Mutating a nanobody against a DUF1828 domain-containing protein

The target is a DUF1828 domain-containing protein from the Bacteroidota/Chlorobiota group: MKSKASWVELYRNKKGVIYQCENTHKFIVEFGGTTTFFTFQQFKDFGRVIAQINLNVMLERIERAFDVEIIYLPQNDQIYQLEVCEVYYLKDLLAGAKAFLELNSLLHELAISAFETENCSIA

The starting nanobody, numbered sequentially along its chain, is: EVQLVESGGGLVQAGGSLRLSCVASGITSDLYKMAWYRQPPGNERDWVATILYDVPFYADSVKGRFTVSRDNAKNTLYLQMNSLEPEDTATYYCWDIRRDIWGQGTLVTVSS

This is the structural model for those sequences.
């Protein structure tokens, strides 16, 4: 899979990758063969939804068969149908991207003069 | 089995407010993944709002004017509608996404 020239990778795992577009500032989530574009607020809200999925409840409902979590995002014209394993990796993917953004924000804040922000540039 | 019953619709002047309720009955529902849709007269159903756990989502046409919320203790989903416009005239439906169950709808008419 090729990244667009303006897409900066935030985090990657076995099941997917999250980028942020430098030009539009939108987030791009590639997961399980689907690609979804989010504004910053939509990305935060999506992360909060995924974080609240209770894996233990999913496992308890799969007494004899697989269970899926359905996340319907009409604004993004997207449905996620997530098995337990996919929920685990999507939680990891979103948490990793969040941690990357928080680290970059902290590094920017610690660069009290704007002149020093380039020393922590991440491609 | 779960049944959804909407209420709170009626006639209101433009600029007014209404609060719709959707009560789940039958079996206690967690109401964690719910949505509001509306069907204007002679048109298709349009998405209005979704609540996934405690995270709300809104169609652009209602953002800032409508608020979706939930009271799990009362098994009730709410839609607070402010600054109503004639274009908001529709039958409003609640939807339990996980169970794929729709309510019967409540009519909202906004006069100019």
């Amino acid at each position: 899979m090729k990244s667009k020239a303006s897409w900066v990778e935030l985090y990657r795992n076995k099941k997917g990758v999250i980028y942020q577009c430098e030009n539009t500032h939108k987030f791009i989530v590639e997961f399980g063969g689907t690609t979804t574009f989010f504004t910053f607020q939509q990305f935060k809200d999506f992360g909060r939804v995924i974080a609240q999925i209770n894996l233990n409840v999913m496992l308890e409902r799969i007494e004899r068969a697989f269970d899926v979590e359905i996340i319907y995002l009409p604004q993004n014209d997207q449905i996620y149908q997530l098995e337990v394993c996919e929920v685990y990796y999507l939680k990891d993917l979103l948490a990793g991207a969040k941690a990357f953004l928080e680290l970059n924000s902290l590094l920017h804040e610690l660069a009290i003069s704007a002149f020093e922000t380039e020393n922590c540039s991440i491609a | 089995e779960v049944q959804l019953v909407e209420s709170g619709g009626g006639l209101v002047q433009a600029g007014g407010s209404l609060r719709l309720s959707c009560v789940a009955s039958g079996i206690t529902s967690d109401l964690y993944k719910m949505a509001w849709y509306r069907q204007p007269p002679g048109n298709e159903r349009d998405w209005v709002a979704t609540i996934l756990y405690d995270v709300p989502f809104y169609a652009d046409s209602v953002k800032g004017r409508f608020t979706v919320s939930r009271d799990n203790a009362k098994n009730t989903l709410y839609l607070q509608m402010n600054s109503l416009e004639p274009e908001d005239t529709a039958t409003y439906y609640c939807w339990d996404i996980r169970r794929d169950i729709w309510g019967q709808g409540t009519l909202v008419t906004v006069s100019s």

Every structure and binding outcome here comes from prediction, and none has been measured.

Step 1. Q: What happens when the binder's CDR2 takes the mutation V55M? A: The modelled interaction gets much weaker, so the starting design remains the parent, the best design so far. Valine rests against D45, R48 and V49 on a target helix, whereas with methionine the binder has no reliable placement. The longer side chain may not fit there.

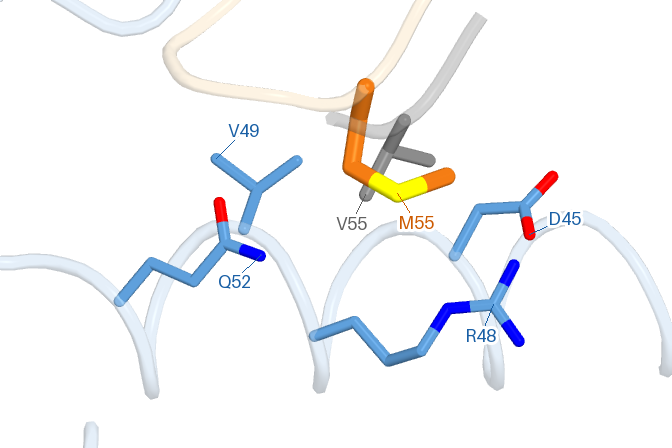
V55M is shown with target D45, R48, V49 and Q52, with the old side chain gray, the new one orange and target residues blue. In every panel, a dashed line is a polar contact in that particular model; the discussion ignores those that don't recur across predictions.

Step 2. Q: What about a negative charge at the same position, V55D? A: This is predicted to be very harmful, and valine stays. Target R48 might seem a natural partner for aspartate, but no convincing complex forms. Placing a carboxylate beside the target's acidic D45 and nonpolar V49 probably costs more than it returns.

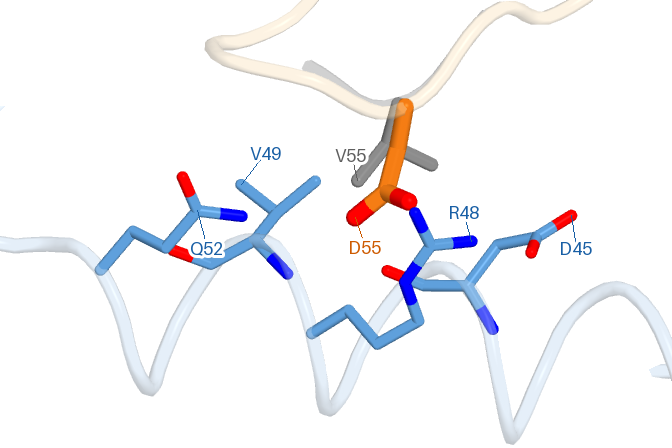
V55D is overlaid on the parent's pose, beside target D45, R48, V49 and Q52.

Step 3. Q: How does Y53H, also in CDR2, fare? A: Predicted binding falls sharply, and the parent stands. The tyrosine lies against target V49, Q52 and I53 and hydrogen-bonds to E69. With histidine the binder's position becomes uncertain, perhaps because a smaller, more polar ring cannot cover the same surface.

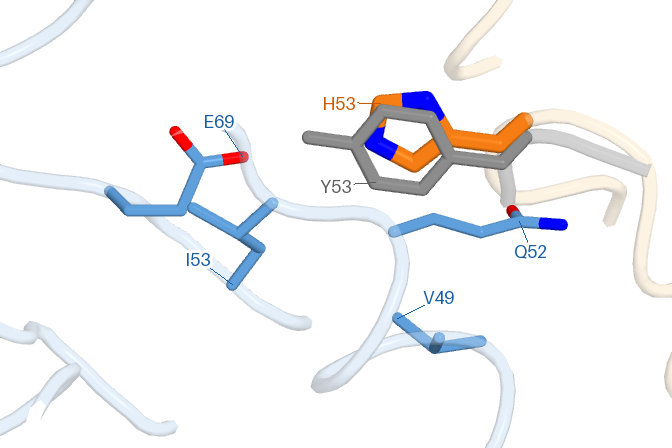
Y53H is shown with target V49, Q52, I53 and E69.

Step 4. Q: What do two CDR2 mutations, L52Y and Y58A, do together? A: The modelled interaction gets stronger, and both enter the new parent. Leucine touched only target V49, while tyrosine also reaches I71 and hydrogen-bonds to the backbone of target Y72. Binder position 58 bonds to target Q75 through its backbone, so alanine keeps that link. Three contacts go: binder Y37 to target Y72, binder Y53 to target E69, and binder F57 to target L73. The new tyrosine plausibly outweighs them, though this step cannot separate the two mutations.

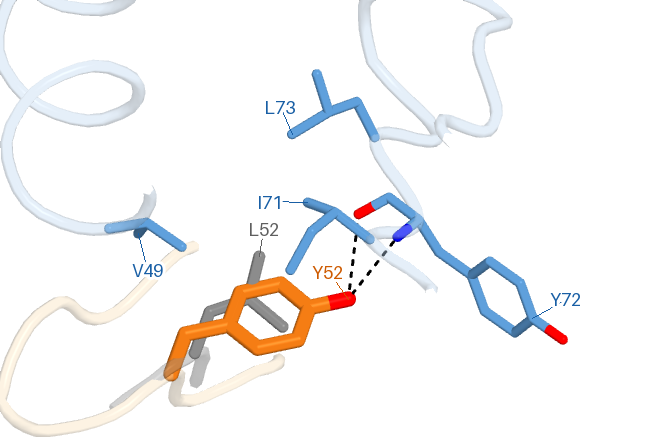
L52Y is shown with target V49, I71, Y72 and L73.

Step 5. Q: Suppose Y52A is paired with A58Y, which restores the original residue at 58? A: The pair is predicted to be very harmful and is dropped. Binder A52 still touches target V49 but loses I71 and the bond to Y72, while position 58 keeps its backbone bond to target Q75. The hydrogen bonds from binder Y37 and Y53 return, apparently without making up the loss.

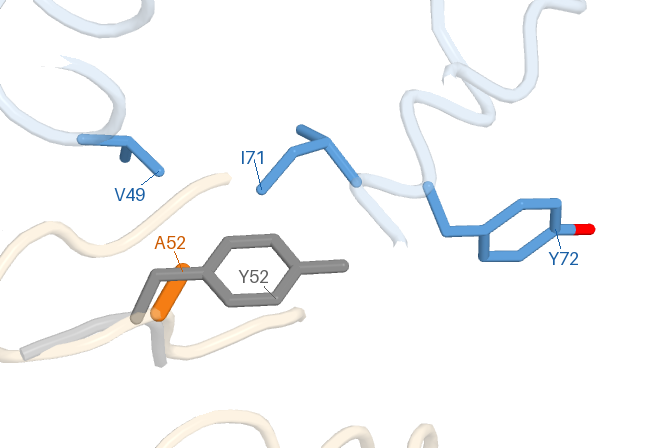
Y52A is shown with target V49, I71 and Y72.

Step 6. Q: Moving to CDR3, what does I97T do? A: It greatly weakens the modelled interaction, so isoleucine stays. Binder I97 has no consistent target contact in this parent, yet the variant cannot be placed reliably. The contacts do not explain this, although I97 did lie against target Y72 in the starting design.

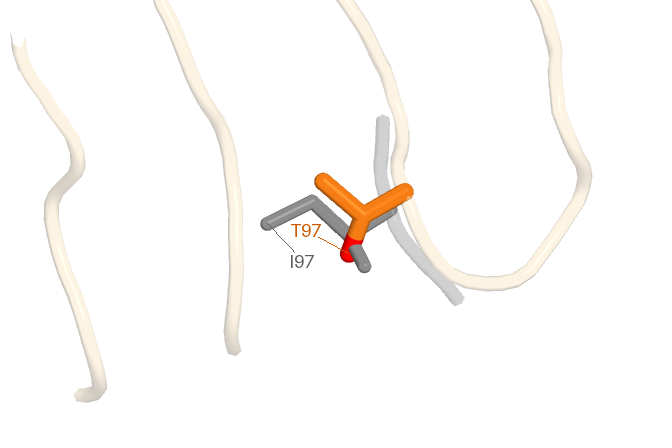
I97T is overlaid on the parent's pose, with no target residue near enough to draw.

Step 7. Q: How does an aromatic ring in CDR2, V55Y, compare with the parent? A: Predicted binding is far weaker, and the mutation is discarded. Valine's fit against target D45, R48 and V49 gives way to an ill-defined complex. As with methionine, extra bulk against the helix is a likely cause.

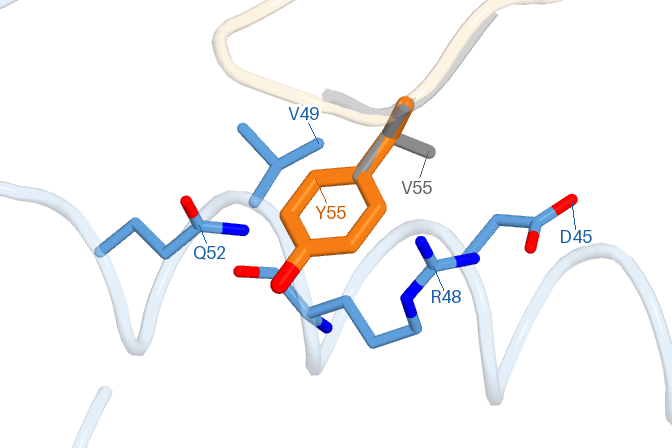
V55Y is overlaid on the parent's pose, beside target D45, R48, V49 and Q52.

Step 8. Q: What follows from exchanging one aromatic for another in CDR3, W95Y? A: The modelled interaction gets weaker, and tryptophan is retained. It only grazes target Y72, and the smaller tyrosine makes no lasting contact. The larger ring may supply useful reach or support the loop's shape.

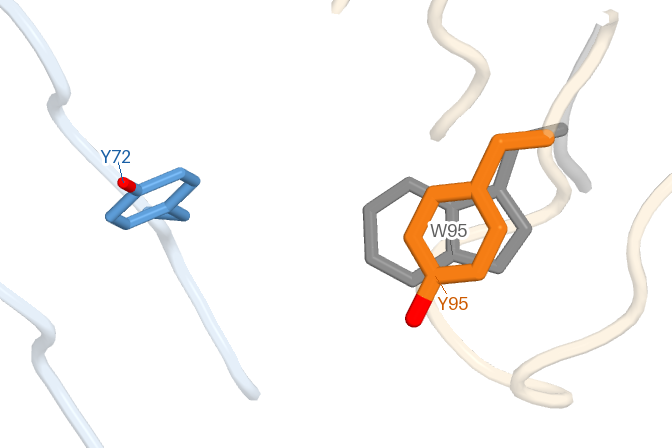
W95Y is shown with target Y72.

Step 9. Q: And Y53E in CDR2 combined with W95L in CDR3? A: Together they are predicted to be very harmful, leaving the parent unchanged. Binder Y53 had rested on target Q52 and binder W95 had brushed target Y72, but now no dependable arrangement emerges. Two aromatic side chains go at once, so neither mutation can take the blame alone.

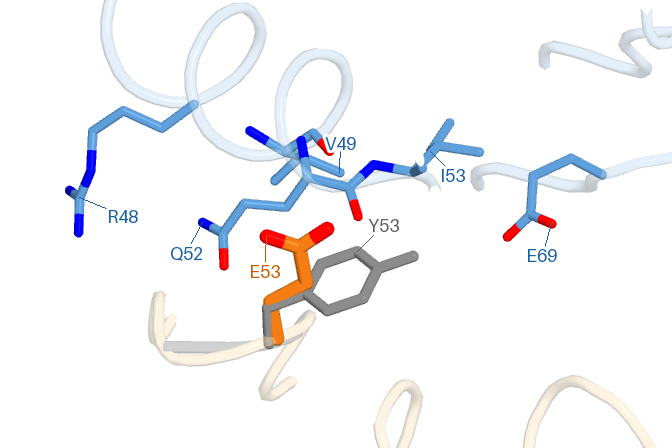
Y53E is overlaid on the parent's pose, beside target R48, V49, Q52, I53 and E69.

Step 10. Q: What does Y52A do by itself? A: The modelled interaction becomes much weaker, and tyrosine stays. Alanine keeps target V49 but gives up I71 and the backbone bond to target Y72. Binder K33 now leans on target I70, and binder Y37 and Y53 regain their hydrogen bonds, to no avail. This isolates binder Y52 as important, probably because it spans the target's helix and strand.

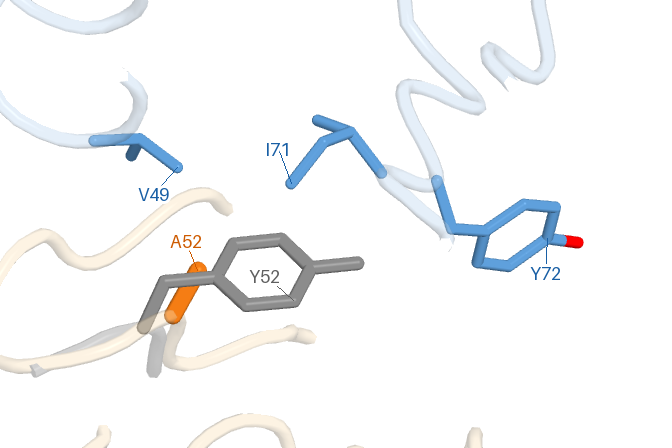
Y52A is shown beside target V49, I71 and Y72.

Step 11. Q: Turning to CDR1, what is the effect of Y32D? A: It is predicted to be helpful and joins the parent. Neither residue contacts the target steadily, but binder I97 now settles against target Y72. The benefit may be indirect, through loop shape or overall charge, and the contacts do not settle the cause.

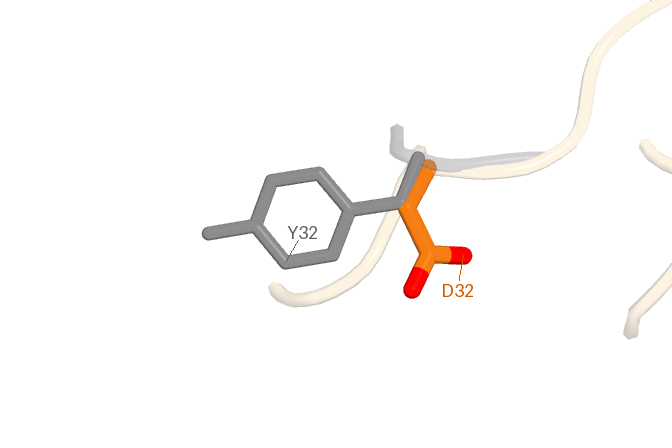
Y32D is shown, with no target residue near enough to draw.

Step 12. Q: What does proline do in CDR2, as Y53P? A: Expected binding drops steeply, so the parent is kept. Tyrosine had covered target V49 and Q52, and the variant finds no well-defined position. Proline removes the aromatic ring and restricts the backbone, and either could disturb this loop.

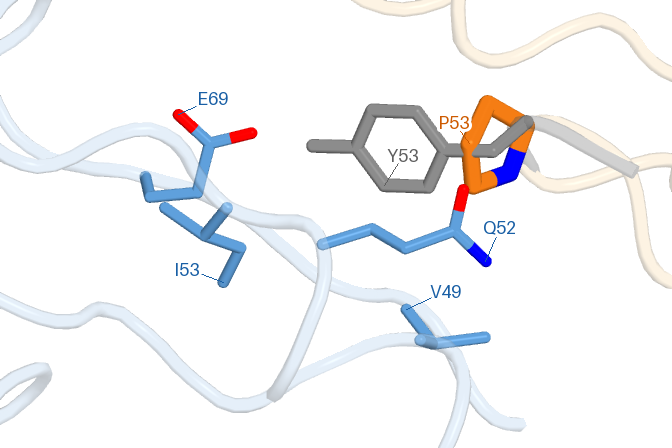
Y53P is overlaid on the parent's pose, beside target V49, Q52, I53 and E69.

Step 13. Q: How about two smaller nonpolar residues in CDR2, Y53I and V55A? A: The modelled interaction gets far weaker, and neither is carried forward. The parent's residues together touch target D45, R48, V49 and Q52, whereas the variant yields no trustworthy complex. Shrinking both may leave the helix poorly covered, though their separate effects are unknown.

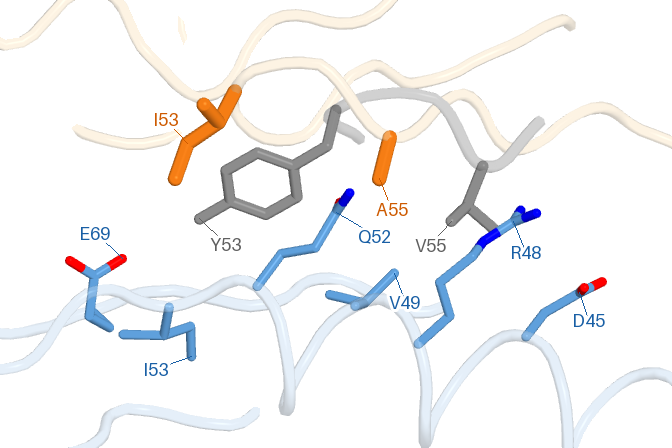
Y53I and V55A are shown with target D45, R48, V49, Q52, I53 and E69.

Step 14. Q: What comes of adding a hydroxyl in CDR2 with F57Y? A: It is predicted to be harmless but no real gain, so phenylalanine stays. Both rings lie against target D45 and V49. Tyrosine also reaches target L73, and binder R98 comes to rest on target R61. Extra contacts, then, need not strengthen predicted binding.

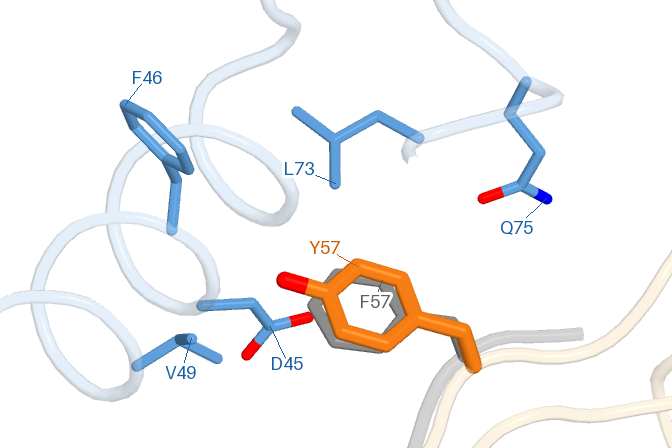
F57Y is shown with target D45, F46, V49, L73 and Q75.

Step 15. Q: What if K33F replaces a charge in CDR1 with a ring? A: The modelled interaction gets stronger, and this becomes the parent. Lysine formed a salt bridge with target E69 and a hydrogen bond to the backbone of I70. Phenylalanine instead lies against target E69 and I71, while binder Y53 loses touch with target V49. Burying nonpolar surface on this strand may be worth more than polar links that compete with water.

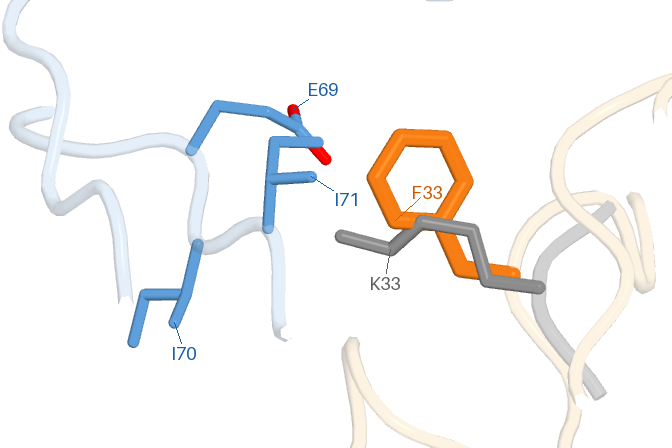
K33F is shown with target E69, I70 and I71.

Step 16. Q: How does this parent respond to S29G in CDR1 with V55Y in CDR2? A: The pair is predicted to be harmful and is not kept. Binder position 29 has no steady contact before or after. Binder Y55 touches target R48 and V49 but loses D45, and binder D54 loses its hydrogen bond to target Q52, although binder Y53 regains target V49. Crowding at 55 would agree with step 7, but glycine may also contribute.

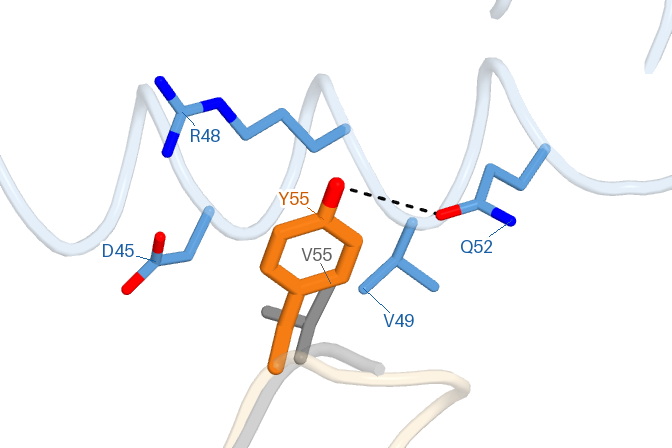
V55Y is shown with target D45, R48, V49 and Q52.

The best design overall comes from step 15, carries Y32D, K33F, L52Y and Y58A, and is predicted to bind far better than the start, with a confidently modelled interface: EVQLVESGGGLVQAGGSLRLSCVASGITSDLDFMAWYRQPPGNERDWVATIYYDVPFAADSVKGRFTVSRDNAKNTLYLQMNSLEPEDTATYYCWDIRRDIWGQGTLVTVSS

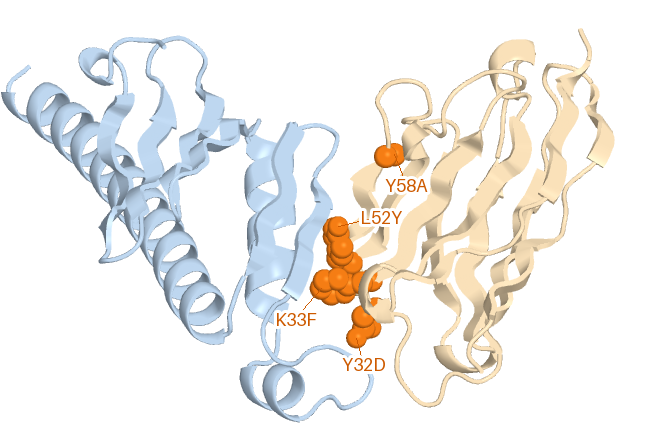
The whole final complex is shown with the target pale blue, the binder pale orange and side chains that differ from the start as orange spheres.

So what does this target want from a binder? The predictions favor aromatic and nonpolar side chains across its helix at D45 to Q52 and its strand at E69 to L73, with CDR2 carrying much of the interface. On the binder, they favor tyrosine at 52 to reach both elements, tyrosine at 53, compact valine at 55, and either phenylalanine or tyrosine at 57. At binder position 33 they prefer phenylalanine to lysine, despite the lost salt bridge, and in CDR3 they favor W95 and I97 against target Y72. Aspartate is preferred to tyrosine at binder position 32 without steady contact, and alanine serves at 58, which bonds through its backbone.

Other contacts in the final model were never tested by mutation. Binder W47 rests on target P74 and Q75, binder D54 pairs with target R48 and Q52, and binder D60 bonds to target Q75. Binder R98 forms a salt bridge with target E69 while sitting near the like charge of target R61.

The predictions argue against long, bulky or acidic residues at binder position 55, alanine at 52, histidine or proline at 53, tyrosine at 95 and threonine at 97.